The target was a Roadblock/LAMTOR2 domain-containing protein from Lymnaeoidea, with the sequence: MADDMLRSSLECLLEMLLQRGKVSQAFVATVQGEILAKTSGLHVKEQDVMTIVCCLTSSYQGVTRITLFTIAYQCFKLVQSSTLVGRADNSIFVALQGKQTIIVGFAHPSFPGSCIREIQELSQALSQRGL

The starting design was a 94-residue minibinder: QSKWVHFMVNADSSRKRIARIVEKAAREAKKKGKNVFALIESKDPKSERTKEVAAFIRKKAKDVGVNIKVVHLRDPDVDKFFSKAIYENFFDED

This is the structural model for those sequences.
């Protein structure tokens, strides 16, 4: 079915992302919170997506707090890029909202710039596929 | 509270669009007593276009009267520029 082919295609892109060694887990969702694909072992829920989307669409530009998987992240936004960066003691995440999707990647705290770059490149690849 | 107002621009965007983004971020930073952190997306951070964009951004921030740090997203040393001290200042709480 078309949905299975889309999921398989996205999972392949996520695996390629992981192989570059800077992002350890990732997922792609719609801006409405539907999980389209995720890396193995990641237990993301629609509420997690909606919490991130809510933060990204808020007018507040200061530091906020988002809890994902029982981990509290302190988060800031990159203005004009629809990008949220969250940091905890042993993990960071980067969330990027595109036209129809949101991409979230998790990485070691020593790779914040690399994580942003990897997620931005995946966003460009999705955009080329109409996502 | 973060000591920075953060933004990202594509170096291939028009100067008018880049100016609008920088000026908005810089005015917000000035009003709040904060600095500006700018991330430049570019295919080549060493190209003349990208260097001109970086200089333009720094000029606009200086004209508003705010400090700015400019980092190139595709620089091989991007994580080094996100130094521990700068990254920790994003999340410092007073």
């Amino acid at each position: 079915m078309a949905d299975d082919m889309l999921r398989s295609s996205l999972e392949c892109l996520l695996e390629m992302l992981l192989q570059r060694g800077k992002v350890s887990q990732a997922f792609v969702a719609t801006v409405q919170g539907e999980i389209l694909a995720k890396t193995s072992g990641l237990h993301v829920k629609e509420q997690d997506v909606m919490t991130i989307v809510c933060c990204l669409t808020s007018s507040y530009q200061g530091v906020t707090r988002i809890t994902l998987f029982t981990i509290a992240y302190q988060c800031f936004k990159l203005v004009q890029s629809s990008t949220l960066v969250g940091r905890a003691d042993n993990s960071i995440f980067v969330a990027l909202q595109g036209k129809q999707t949101i991409i979230v990647g998790f990485a070691h705290p020593s790779f914040p710039g690399s994580c942003i770059r990897e997620i931005q490149e995946l966003s460009q690849a999705l955009s080329q596929r109409g996502l | 509270q973060s000591k920075w107002v953060h933004f990202m621009v594509n170096a291939d965007s028009s100067r008018k669009r880049i100016a609008r983004i920088v000026e908005k971020a810089a005015r917000e930073a000035k009003k709040k007593g904060k600095n500006v952190f700018a991330l430049i997306e570019s295919k080549d951070p060493k190209s003349e276009r990208t260097k001109e964009v970086a200089a333009f951004i720094r000029k606009k921030a200086k004209d508003v009267g705010v400090n700015i740090k400019v980092v190139h997203l595709r620089d091989p040393d991007v994580d080094k520029f996100f130094s521990k001290a700068i990254y920790e200042n994003f999340f410092d709480e007073d």

The site had two main parts. One comprised target strand residues Q74, F76 and R87 and the loop from L78 to S81. The binder's first strand ran along that loop, hydrogen-bonding to the backbone of target V79, while binder Y87, F90 and F91 lay against the strands. The other was the target helix beginning at P112, met by binder L39, L73, V78, D79 and F82.

All structures and binding outcomes here were computed from predicted complexes, not measured. Each mutant was built on the running best, initially the starting design, and compared with it.

The first mutant, L73→A, shortened a binder loop leucine that rested on target I116 and R117. With alanine in place, predicted binding was far weaker than for the running best. The complex could not be modelled reliably, so the new contacts were unknown, but a methyl group probably covered too little of the target helix.

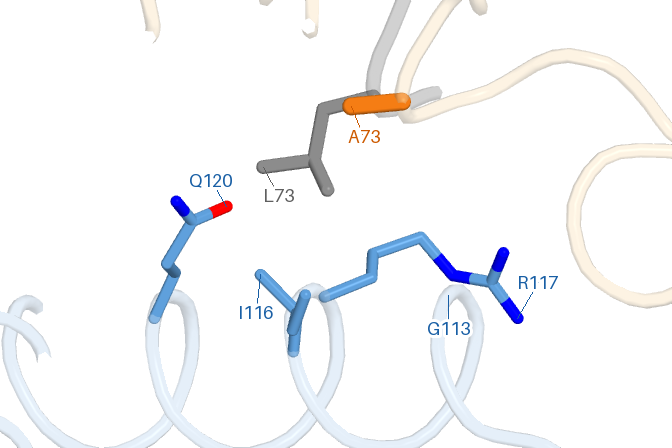
L73→A, with the old side chain gray, the new one orange, and target G113, I116, R117 and Q120 blue. Dashes in these pictures mark polar contacts in a single prediction; some don't hold up in repeat predictions, and the text doesn't count them.

L73→F replaced the same leucine, beside target I116 and R117, with an aromatic ring. The predicted effect was weaker binding, though the loss was smaller than with alanine. No dependable pose emerged. Hydrophobic bulk may have counted for something, with a rigid ring fitting less well than leucine.

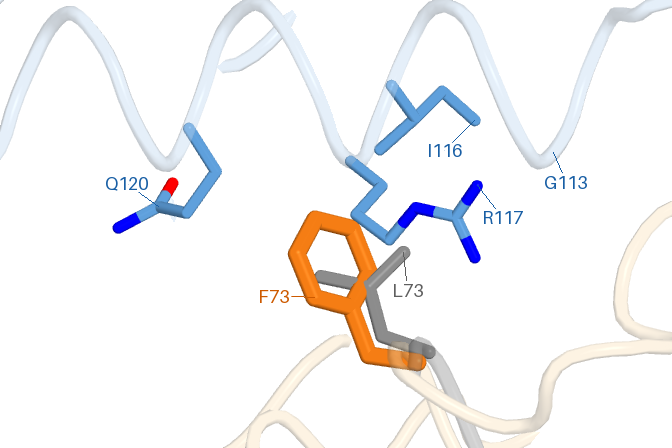
L73→F beside target G113, I116, R117 and Q120.

D75→Y altered a binder loop aspartate that only grazed target R117. The change was predicted to hurt binding badly and left the binder's placement uncertain. So slight a contact did not explain this, although the aspartate may have supported the loop's shape or complemented the arginine's charge.

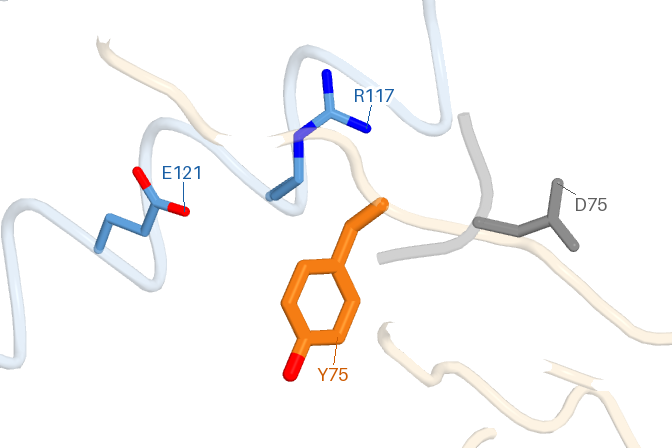
D75→Y overlaid on the earlier pose, with target R117 and E121.

L73→R put a positive charge where the binder's leucine met target I116 and R117. Predicted engagement of the target waned sharply, and no trustworthy complex was obtained. Arginine plausibly made a poor partner for both the nonpolar isoleucine and the like-charged R117.

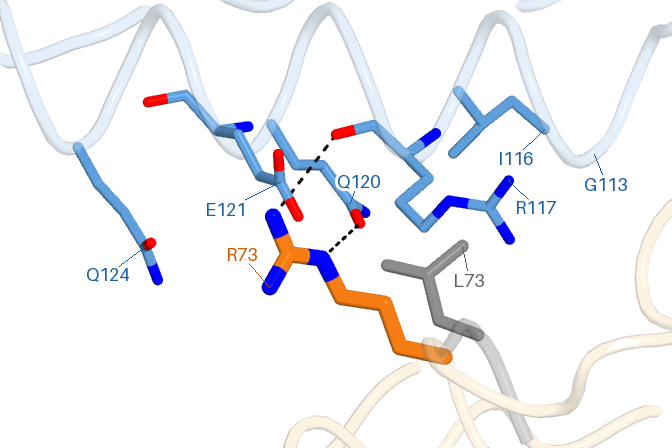
L73→R near target I116, R117, Q120 and E121.

D79→Q changed an aspartate in the binder's third helix that nestled against target F111 through S114, hydrogen-bonding to the backbone of G113 and S114 and to the S114 side chain. Swapping in glutamine was expected to leave a much weaker binder, and its position was unresolved. The first turn of a helix exposes backbone NH groups that suit a short, negative side chain, so the longer, neutral glutamine probably capped it poorly.

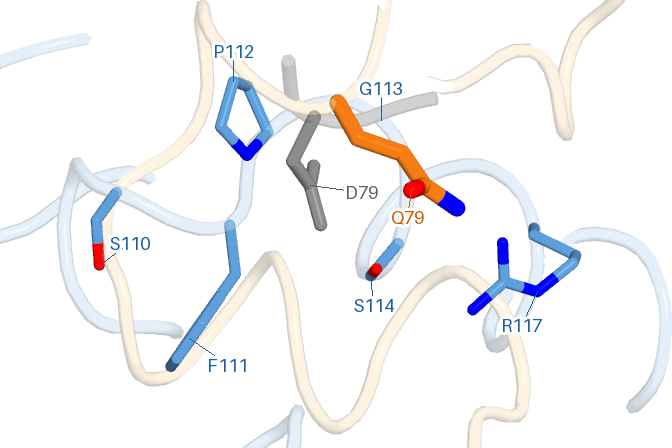
D79→Q overlaid on the earlier pose, with target S110 through S114 and R117.

D79→Y gave the binder a tyrosine where aspartate had bonded to target G113 and S114. With it in place, computed binding was far weaker than for the running best, without a reliable pose. Tyrosine can hydrogen-bond, but its hydroxyl presumably lay too far out to replace the carboxylate.

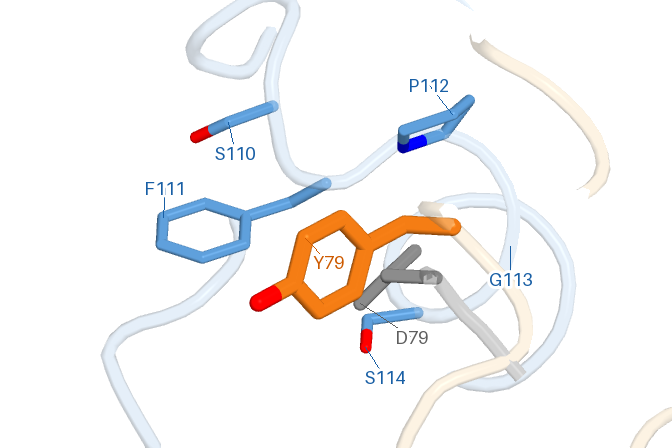
D79→Y overlaid on the earlier pose, with target S110 through S114.

L73→D placed a negative charge at the binder's contact with target I116 and R117. The predicted effect was much weaker binding, and the model settled on no clear arrangement. Any attraction to R117 apparently failed to repay the lost hydrophobic packing, as both charges had now fared poorly here.

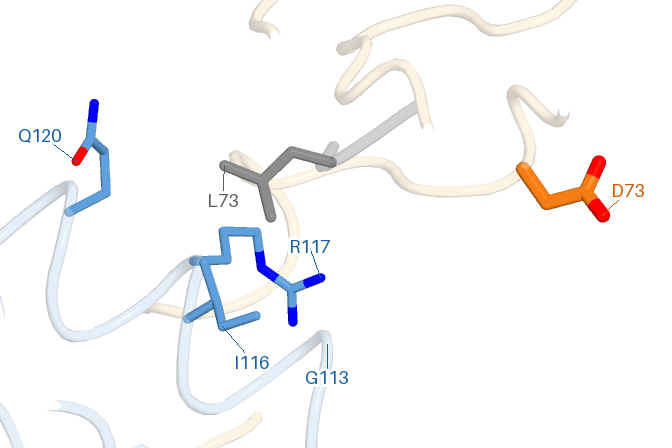
L73→D overlaid on the earlier pose, with target G113, I116, R117 and Q120.

L39→E replaced a leucine in the binder's second strand that touched target I116. The change was predicted to hurt binding severely. There was no credible pose to inspect, but a charge among nonpolar side chains could have disturbed either the interface or the binder's own fold.

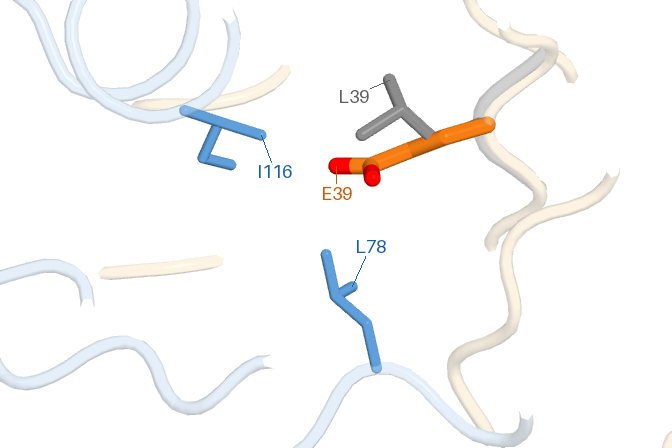
L39→E overlaid on the earlier pose, with target L78 and I116.

D79→F exchanged the binder aspartate bonded to target G113 and S114 for a nonpolar ring. Modelled engagement fell steeply, and the binder could not be placed with confidence. Phenylalanine presumably left the tip of the target helix without a hydrogen-bond partner. The starting design remained the running best.

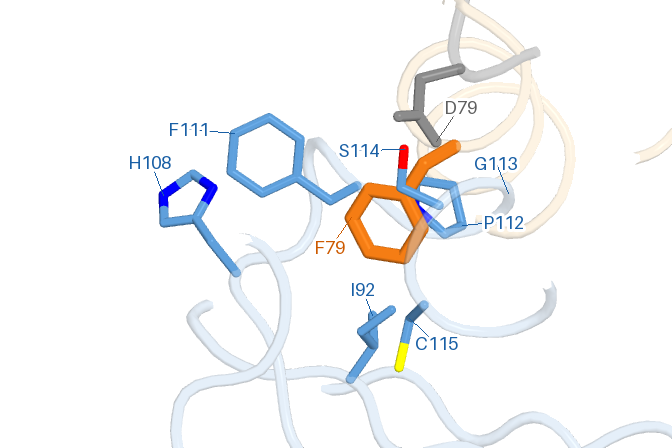
D79→F overlaid on the earlier pose, with target I92, H108 and F111 through C115.

E28→K reversed the charge of a residue in the binder's first helix that just brushed target Q61. Swapping in lysine was predicted to give a far stronger binder, which became the running best. K28 made no consistent target contact in this model. Elsewhere, binder Y87 gained packing against target I92 and P112, while binder L39 lost touch with I116. Direct contacts did not explain the gain, which may have reflected altered electrostatics or binder stability.

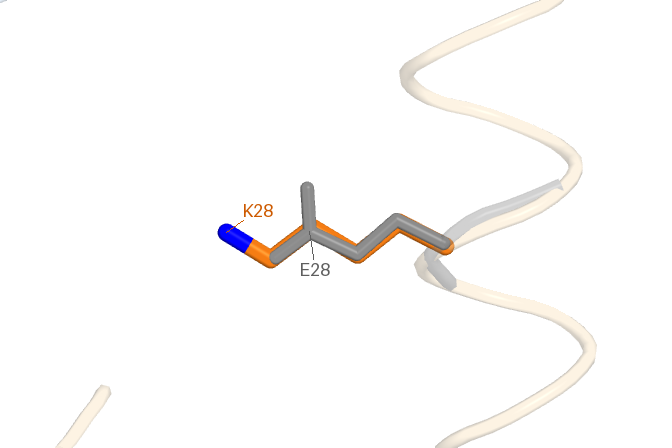
E28→K, with the old binder overlaid on the new pose and no target residue close enough to draw.

H6→F, made with K28 retained, replaced a histidine in the binder's first strand that lay against target F76 and L78 and hydrogen-bonded to the K77 backbone. With phenylalanine in place, predicted binding was far stronger, and this mutant became the running best. F6 packed against target F76 and made a backbone hydrogen bond with V79, as H6 had in the starting design. The pose shifted: binder M8 reached target I116 and binder K24 met V79 and Q80, while binder R74 lost its salt bridge to E121 and binder Y87 left R87. A nonpolar ring probably suited this hydrophobic patch better, though the repositioning may also have contributed.

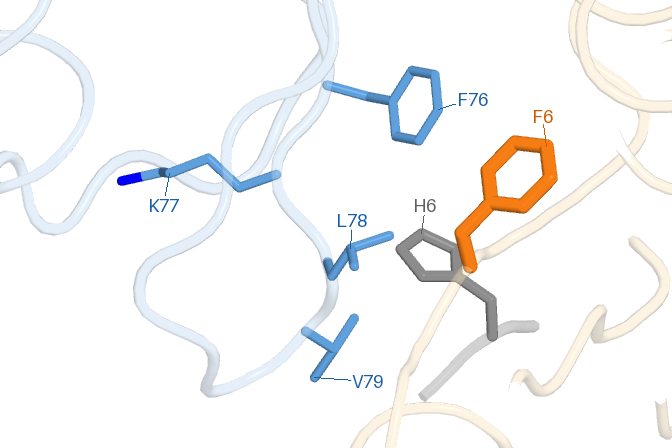
H6→F beside target F76, K77, L78 and V79.

V64→L enlarged a residue in the binder's second helix that had no regular contact with the target. The predicted effect was neither stronger nor weaker binding, so valine stayed. Leucine also made no lasting contact, which probably explained the tolerance.

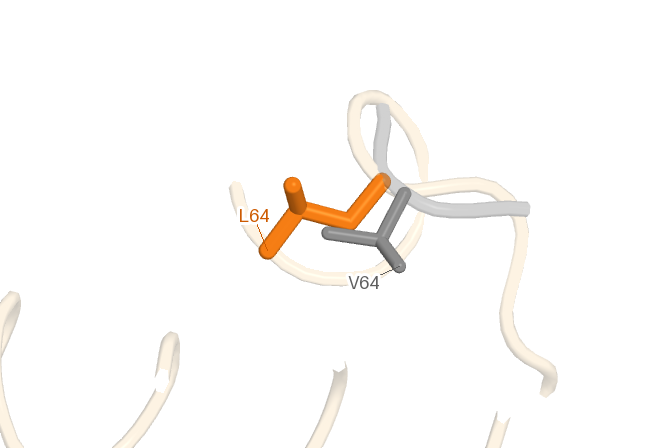
V64→L, with no target residue close enough to draw.

F91→L removed a ring in the binder's terminal loop that leaned on target R87. The change was predicted to be neutral and was not kept. Leucine had no stable target contact, but binder R74 regained its salt bridge to E121, and binder F90 and E93 touched target A88 and Q74, respectively. Either these compensated or the ring had contributed little.

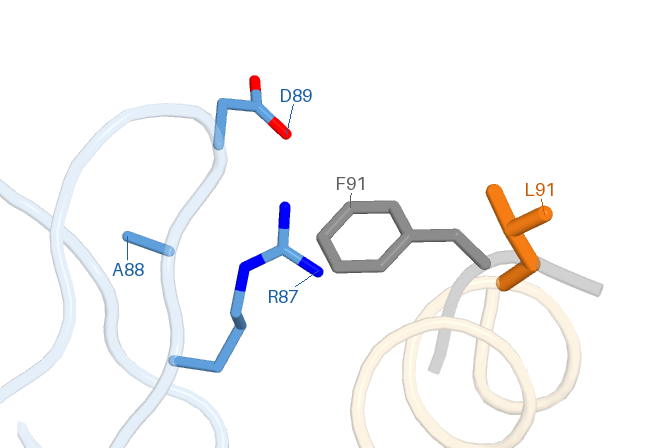
F91→L near target R87, A88 and D89.

D79→I replaced the binder aspartate, which now touched target S110 and F111 while still bonding to G113 and S114. Predicted engagement waned greatly, with no convincing pose, and the change was discarded. Like the other replacements here, isoleucine lacked the compact carboxylate that seemed necessary to cap the target helix.

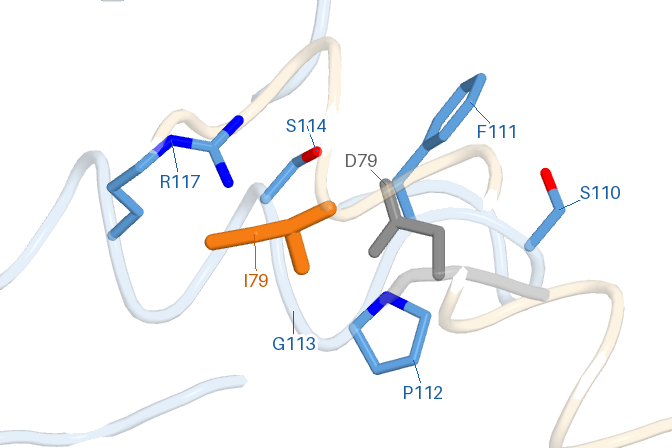
D79→I overlaid on the earlier pose, with target S110 through S114 and R117.

F82→L shrank a residue in the binder's third helix that contacted target F76, P112 and I116. Swapping in leucine was expected to leave about as good a binder, so the running best stood. L82 kept only the P112 contact, while binder R74 formed a salt bridge with target E121 and pressed near the like-charged R117. A smaller hydrophobic side chain was apparently sufficient.

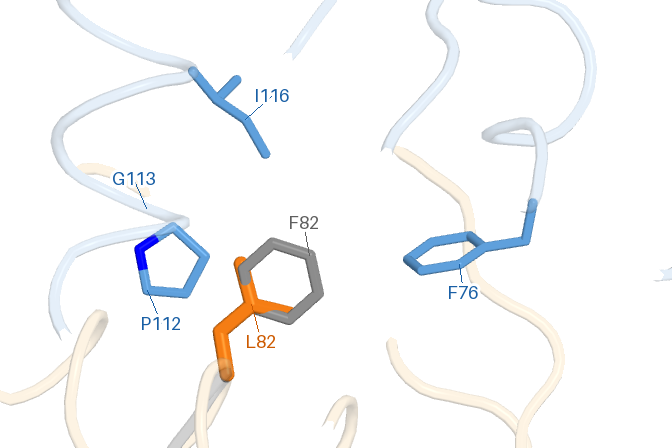
F82→L among target F76, P112, G113 and I116.

F90→L, further along that binder helix, replaced a ring lying on target V63, Q74 and F76. With leucine in place, computed binding was about the same as for the running best, which was retained. Leucine kept those partners and added R87, while binder F6 reached target L78 and binder R74 approached R117. This patch seemed to accept nonpolar bulk without requiring a ring.

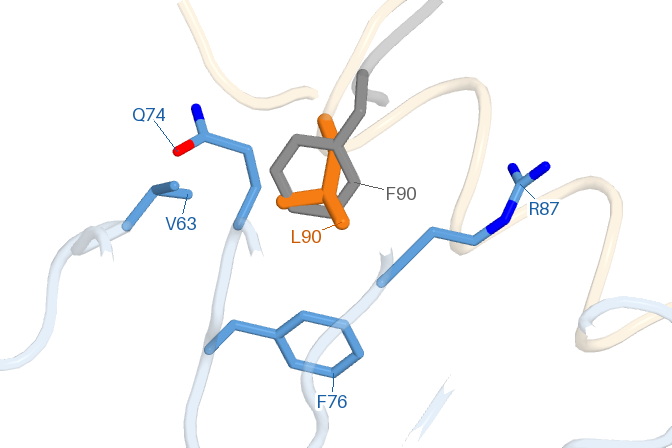
F90→L against target V63, Q74, F76 and R87.

F91→M put a flexible side chain in place of the binder ring that touched target R87. The expected effect on binding was negligible, and phenylalanine stayed. Methionine made no persistent target contact and nothing was gained elsewhere, suggesting that the ring's contact was dispensable.

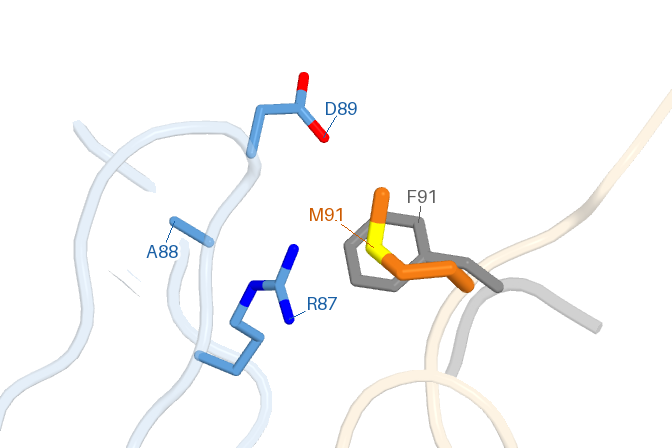
F91→M near target R87, A88 and D89.

Q1→S shortened the binder's first residue, which had hydrogen-bonded to target Y60 at the start but had no firm contact in the running best. The change was predicted to be neutral and was not adopted. Serine also found no regular partner, although binder R74 moved against target R117 and E121. The terminus probably contributed little.

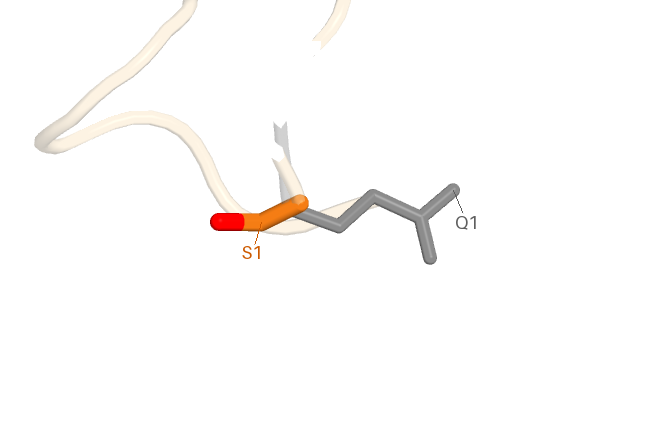
Q1→S, with no target residue close enough to draw.

The best design overall carried E28→K and H6→F. It had a confidently modelled interface and was predicted to bind far better than the start. Its sequence was: QSKWVFFMVNADSSRKRIARIVEKAARKAKKKGKNVFALIESKDPKSERTKEVAAFIRKKAKDVGVNIKVVHLRDPDVDKFFSKAIYENFFDED

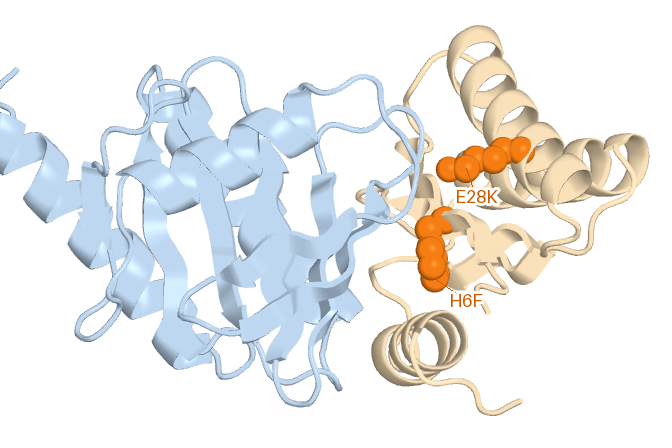
The final complex, with the target pale blue, the binder pale orange, and the side chains changed by H6→F and E28→K as orange spheres.

The predictions favored a binder that capped the target helix and covered the hydrophobic surface beside it. At binder position 79 that meant aspartate, bonded to target G113 and S114, and at 73 it meant leucine, against I116. Position 6 did better with phenylalanine than histidine against target F76, with its backbone paired to V79. Position 28 favored lysine over glutamate. That lysine hydrogen-bonded to the backbone of target Q61 in the final model, though its benefit had appeared without this bond.

Binder positions 82 and 90 accepted either phenylalanine or leucine, while 1, 64 and 91 tolerated the changes tried. The predictions argued against longer or nonpolar replacements for D79, against small, charged or aromatic residues at 73, and against glutamate at 39 or tyrosine at 75.